Student: The target is a redoxin superfamily protein from Pseudomonadota.

Target sequence: MIARILTRFGIFLTLTAAFTVYAEDINKPLPACVLSTLNGGQTYDLQQFKGKVVYVDFWASWCGSCAKSFPYLNVLNDTYKDKGLQIIGINVDENVDDAKAFIESHPAQFSVAADASKQCATGFGVEAMPSTFLIDKKGIIRYVHLGFRAGETQDLEDKVAQLLAE

Starting binder sequence: DGSLVLEADLDGETTVFVALHDNRVTAAEVRDASGRVLTVESVRVMRPISDEGIRYNVFVRFLDGVVKRIPNADVVR

Tutor: All structures and effects on binding here come from computation rather than measurement.

Student: What happens with P to I at position 48 and N to V at position 57 of the binder? Both original residues rest against the target's W62.

Tutor: Predicted affinity rises, and this mutant becomes the parent sequence. The binder shifts its pose, both new side chains meet W62, and I48 also reaches the target's C63. Isoleucine may suit a strand and cover this nonpolar patch better than proline, but this pair alone cannot show which change helps.

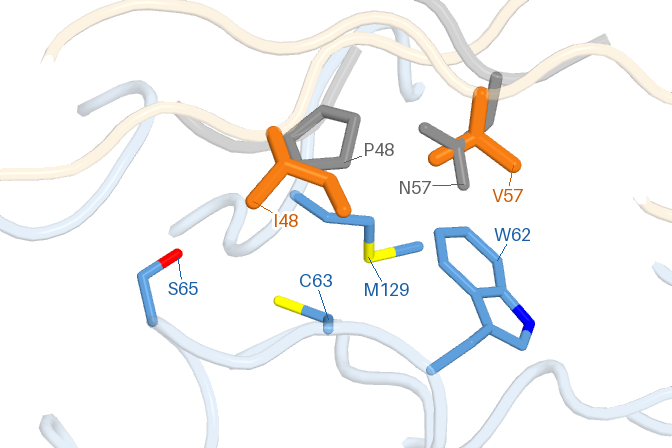
P to I at position 48 and N to V at position 57, with old side chains gray, new ones orange, and target W62, C63, S65 and M129 blue. Only one of the repeated predictions is pictured each time, with dashes for its possible hydrogen bonds; the text counts only contacts that most of the models share.

Student: What about I to E at position 49 with E to Q at position 52?

Tutor: Binder I49 lies against target A128, L146 and G147, while its backbone hydrogen-bonds to S65, M129 and F148. Binder E52 only grazes target K68. Predicted affinity falls sharply, and no reliable bound arrangement emerges. Putting a charge into a nonpolar site is a plausible cause, though the changes are not separated.

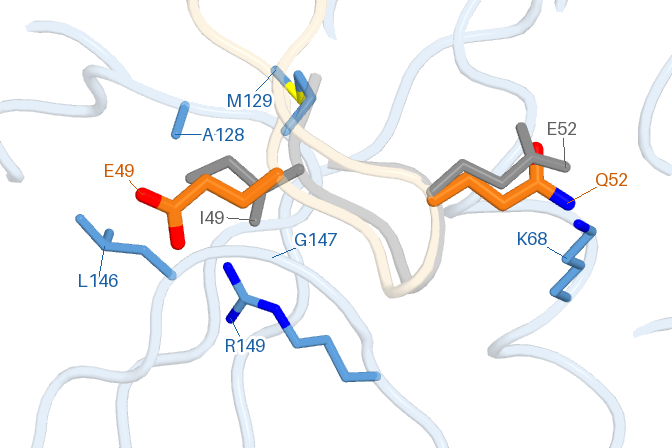
I to E at position 49 and E to Q at position 52, overlaid on the parent pose near target K68, A128, L146 and G147.

Student: And I to D at position 48 with D to F at position 51?

Tutor: Binder I48 contacts target W62 and C63, while D51, in a binder loop, leans on target R149 and hydrogen-bonds to the backbone of A150. The pair is predicted to destabilize the complex greatly. D48 gains hydrogen bonds to target G64 and S65 but leaves W62, F51 loses the A150 bond, and binder I49 slips off target L146. The new polar contacts apparently cannot repay these losses.

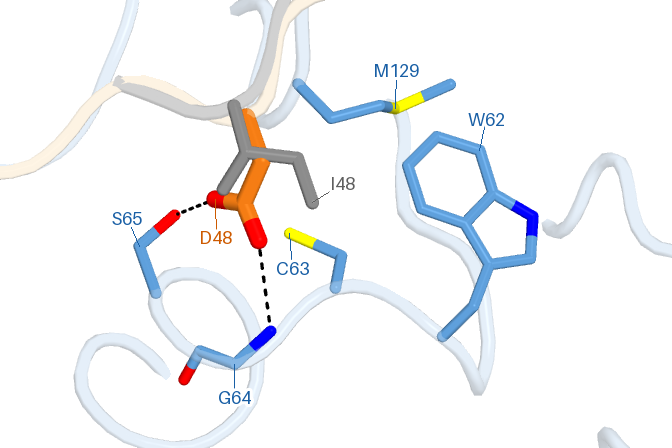
I to D at position 48, beside target W62, C63, G64 and S65.

Student: Suppose the only change is I to V at position 48, where isoleucine meets target W62 and C63.

Tutor: That is predicted to be neutral, and the parent sequence keeps I48. Valine reaches the same residues, suggesting that a smaller branched nonpolar side chain is enough.

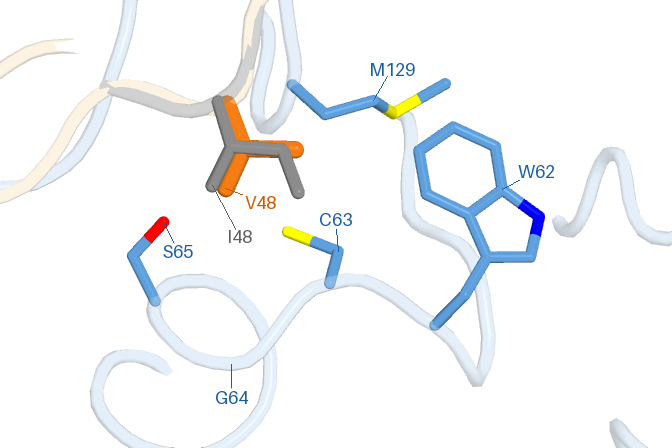
I to V at position 48, beside target W62, C63 and M129.

Student: Binder V57 sits on a strand against target W62. What does V to N at position 57 do?

Tutor: Restoring asparagine gives a better predicted binder and a new parent sequence. N57 hardly reaches W62, so the contacts do not explain the gain. Only I48 now differs from the start, which credits the earlier improvement to that change.

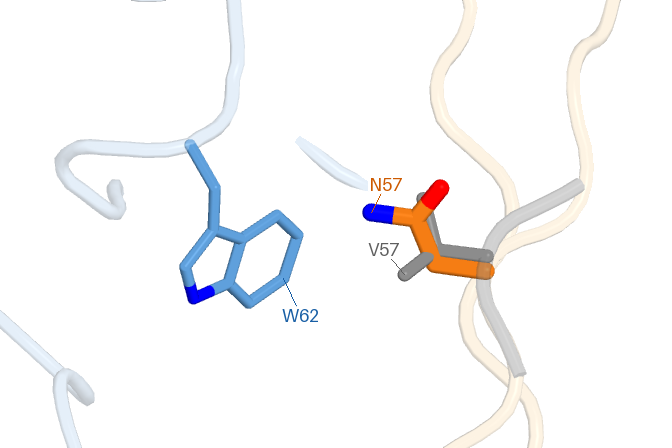
V to N at position 57, next to target W62.

Student: How about S to N at position 50 with N to D at position 57? Binder S50 skims target S65, F148 and R149, and N57 skims target W62.

Tutor: This is computed to be highly unfavorable. The N50 backbone hydrogen-bonds to R149, and D57 stays at the fringe of W62. However, binder I48 trades target C63 for M129, and binder D51 loses its bond to target A150. The changes may unsettle their neighbors.

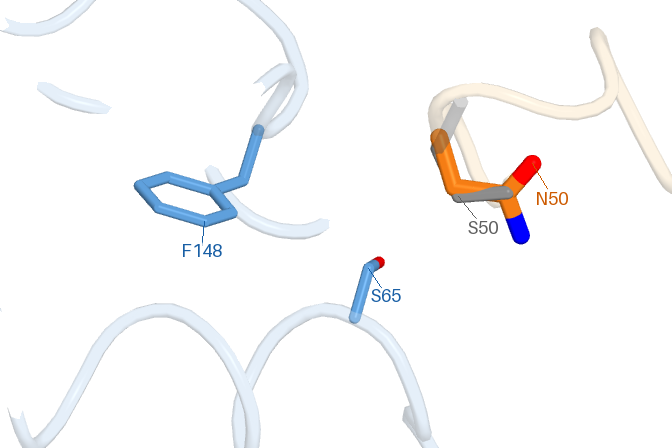
S to N at position 50, near target S65 and F148.

Student: What follows from R to I at position 24 with I to D at position 49?

Tutor: Binder R24 has marginal contact with target E127, and I49 occupies the site formed by target A128, L146 and G147. The mutant is a far poorer predicted binder, with no dependable placement on the target. As with glutamate, burying an acid at position 49 is probably costly, although losing R24 may contribute.

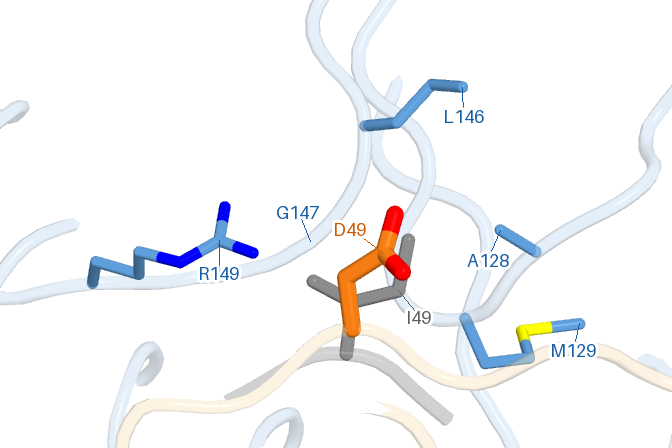
I to D at position 49, overlaid on the parent pose near target A128, L146 and G147.

Student: And T to L at position 14 with R to E at position 55? Neither binder residue touches the target consistently.

Tutor: The pair is predicted to be beneficial, and both changes enter the parent sequence. Neither new residue makes a lasting target contact either, so the contacts offer no explanation. An effect on the binder's own strands or overall charge is possible, and neither change can take the credit alone.

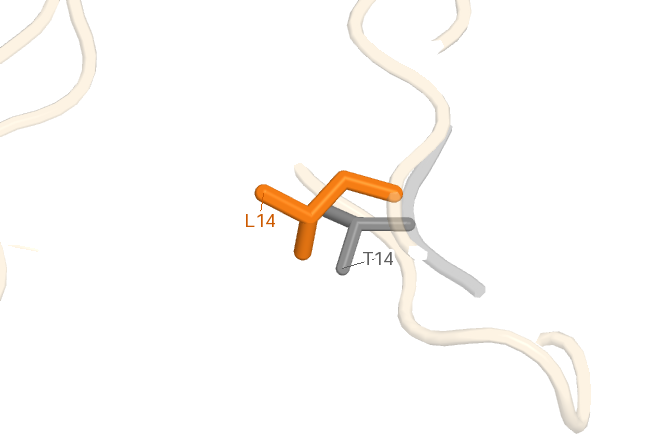
T to L at position 14, with no target residue near enough to show.

Student: Binder M46 spreads across target W62, V126, E127, A128 and M129. What about M to I at position 46?

Tutor: Predicted affinity is essentially unchanged, and M46 stays. Isoleucine misses V126 but keeps the rest, so a shorter nonpolar side chain seems to cover this surface adequately.

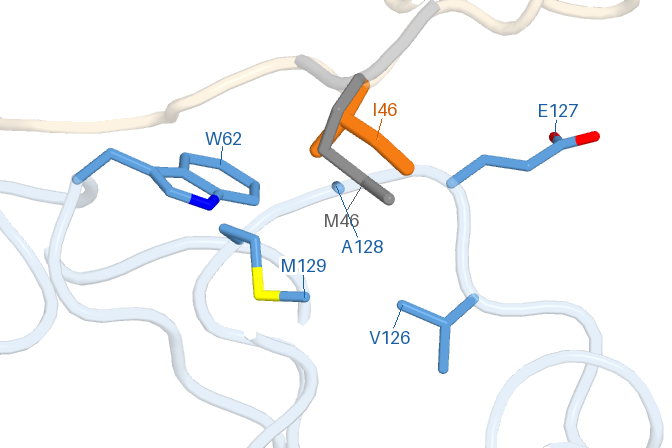
M to I at position 46, among target W62, V126, E127, A128 and M129.

Student: What if the binder has R to K at position 24 and R to K at position 69? R24 brushes target E127, and R69 lies against target W62.

Tutor: Predicted affinity falls, even though K24 forms a salt bridge with E127 and K69 still meets W62. Arginine's flat guanidinium group may fit the tryptophan ring better than lysine does, but the contacts do not settle the cause.

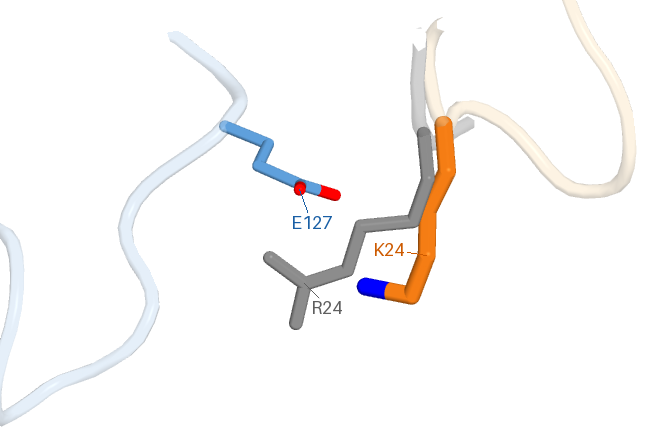
R to K at position 24, beside target E127.

Student: Take N to R at position 23 with R to W at position 69. Binder N23 just reaches target E127, and R69 again starts against target W62.

Tutor: These are predicted to be strongly deleterious together. R23 makes a salt bridge with E127 and W69 contacts W62, while binder M46 loses target V126. Again a new salt bridge fails to rescue a mutant lacking R69, hinting that arginine there supplies more than bulk.

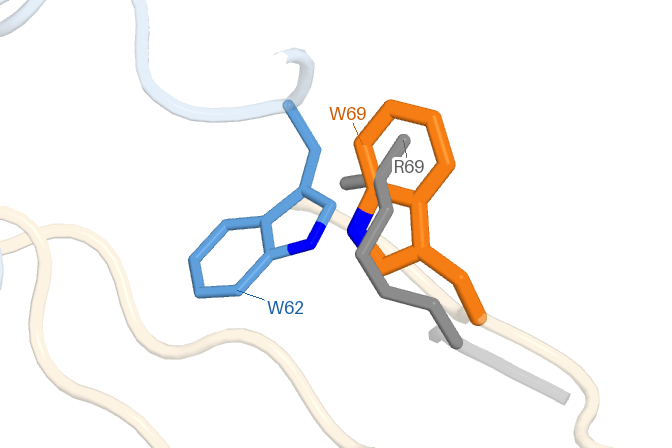
R to W at position 69, next to target W62.

Student: How does D to Y at position 51 fare with R to M at position 69? Binder D51 engages target R149 and A150, and R69 flanks target W62.

Tutor: Predicted affinity drops steeply, and the complex is too uncertain to assign contacts. Tyrosine may be unable to reproduce aspartate's compact hydrogen bond, and it lacks a negative charge to complement R149. Replacing R69 could add to the cost.

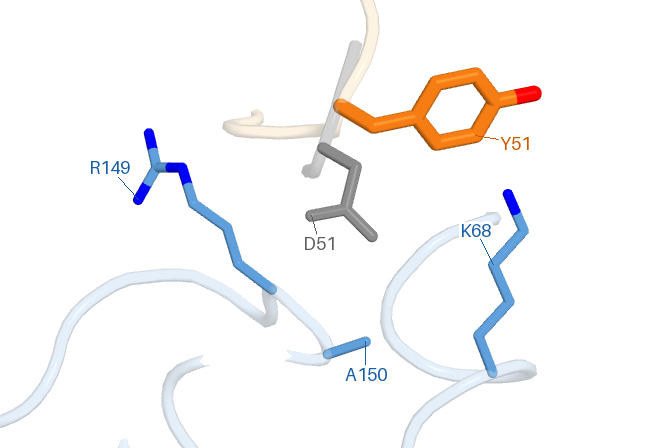
D to Y at position 51, overlaid on the parent pose near target K68, R149 and A150.

Student: What about I to T at position 49 with R to K at position 61?

Tutor: Binder I49 nestles against target A128, L146 and G147, and binder R61 forms a salt bridge with target E94. The combination is computed to be very unfavorable, leaving no trustworthy pose. Lysine retains the charge, so I suspect the smaller, more polar threonine, though its effect is not isolated.

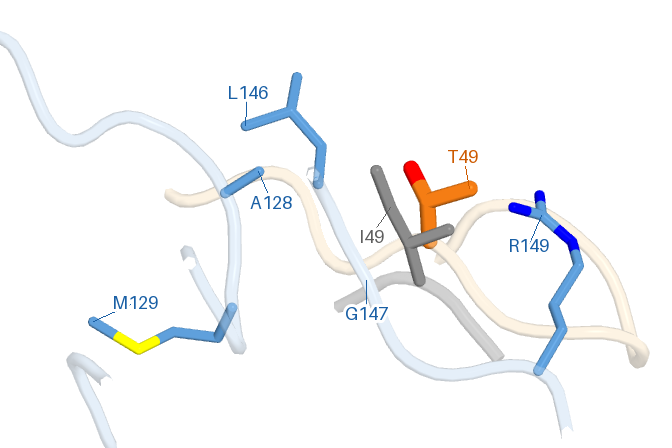
I to T at position 49, overlaid on the parent pose near target A128, L146 and G147.

Student: And E to Y at position 52 with F to D at position 59?

Tutor: In the current parent sequence, E52 forms a salt bridge with target K68, and F59 presses against target W62. This mutant is a much poorer predicted binder. Y52 only grazes K68, D59 has no stable target contact, and binder R61 and V67 both lose target E94. Removing a charge pair and an aromatic contact together probably loosens the interface, and D59 might also repel E94.

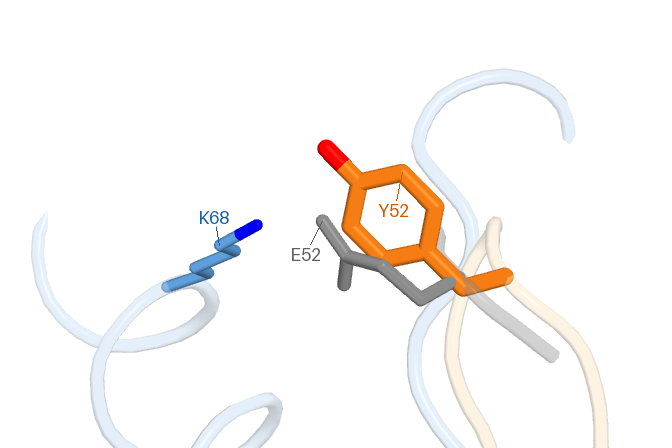
E to Y at position 52 near target K68, with the parent binder overlaid on the mutant's pose.

Student: What does S to R at position 50 do alone? The serine has only glancing contact with target S65, F148 and R149.

Tutor: It is predicted to destabilize the complex severely. R50 scarcely meets S65 and R149. Binder D51 now pairs with target K68, abandoning R149 and A150, and binder I49 loses its backbone bond to target F148. Serine's small size may let this loop sit properly, which also fits the asparagine mutant.

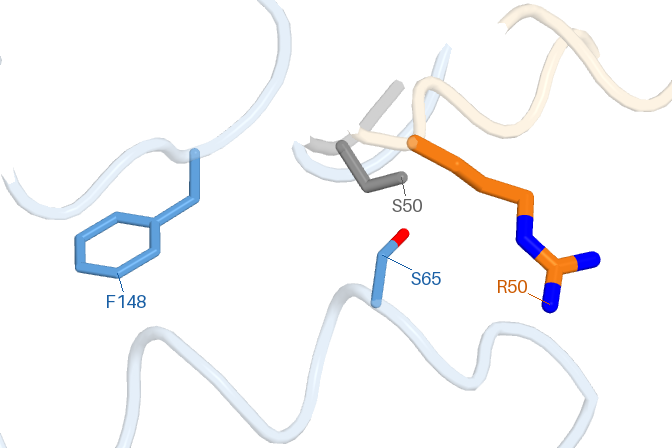
S to R at position 50, near target S65 and F148.

Student: How about N to Y at position 57 with F to M at position 59? Binder N57 is at the edge of target W62, while F59 rests against it.

Tutor: The pair is computed to be unfavorable. Y57 now contacts W62, but M59 makes no persistent target contact. An aromatic ring at position 57 seems not to substitute for one at position 59.

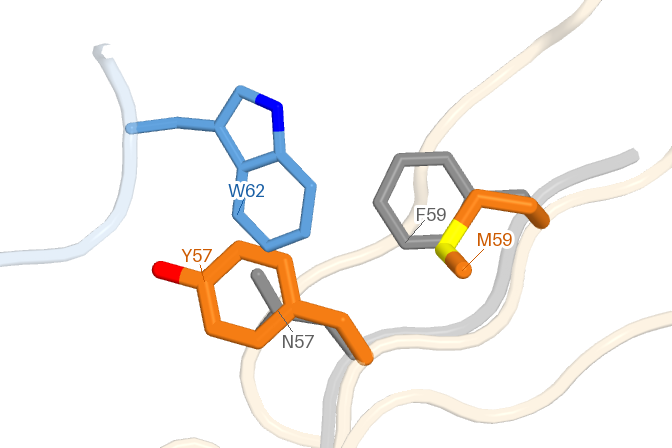
N to Y at position 57 and F to M at position 59, beside target W62.

Student: Which design is best overall, and what does this target want from a binder?

Tutor: The best carries T to L at position 14, P to I at position 48 and R to E at position 55. It is a far better predicted binder than the start, with a confidently modelled interface.

Its sequence is: DGSLVLEADLDGELTVFVALHDNRVTAAEVRDASGRVLTVESVRVMRIISDEGIEYNVFVRFLDGVVKRIPNADVVR

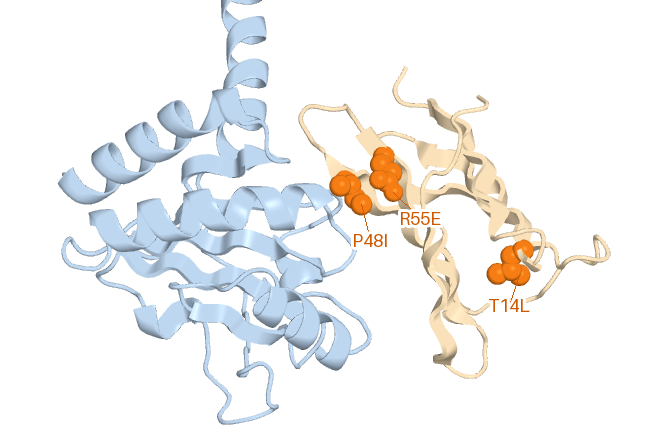
The final complex, with the target pale blue, the binder pale orange, and side chains that differ from the start as orange spheres.

Tutor: The predictions favor a binder strand whose backbone, at R47 and I49, pairs with target E127, M129 and F148. Its nonpolar side chains cover the adjoining surface: methionine or isoleucine at position 46, isoleucine or valine at 48, and isoleucine at 49. In the following loop, they favor a small serine at 50, aspartate at 51 for target R149 and A150, and glutamate at 52 for target K68.

Around target W62, the preferred binder residues are aromatic F59 and flat-tipped R69, with asparagine over valine at 57, while binder R61 and V67 hold target E94. Binder L14 and E55 are favored as a pair without steady target contact.

The predictions disfavor bulk at position 50 and, on the evidence of paired changes, acids at 48 or 59, polar residues at 49, aromatics at 51, and replacing R69. An added salt bridge or hydrogen bond is no assurance of higher predicted affinity when existing contacts are lost.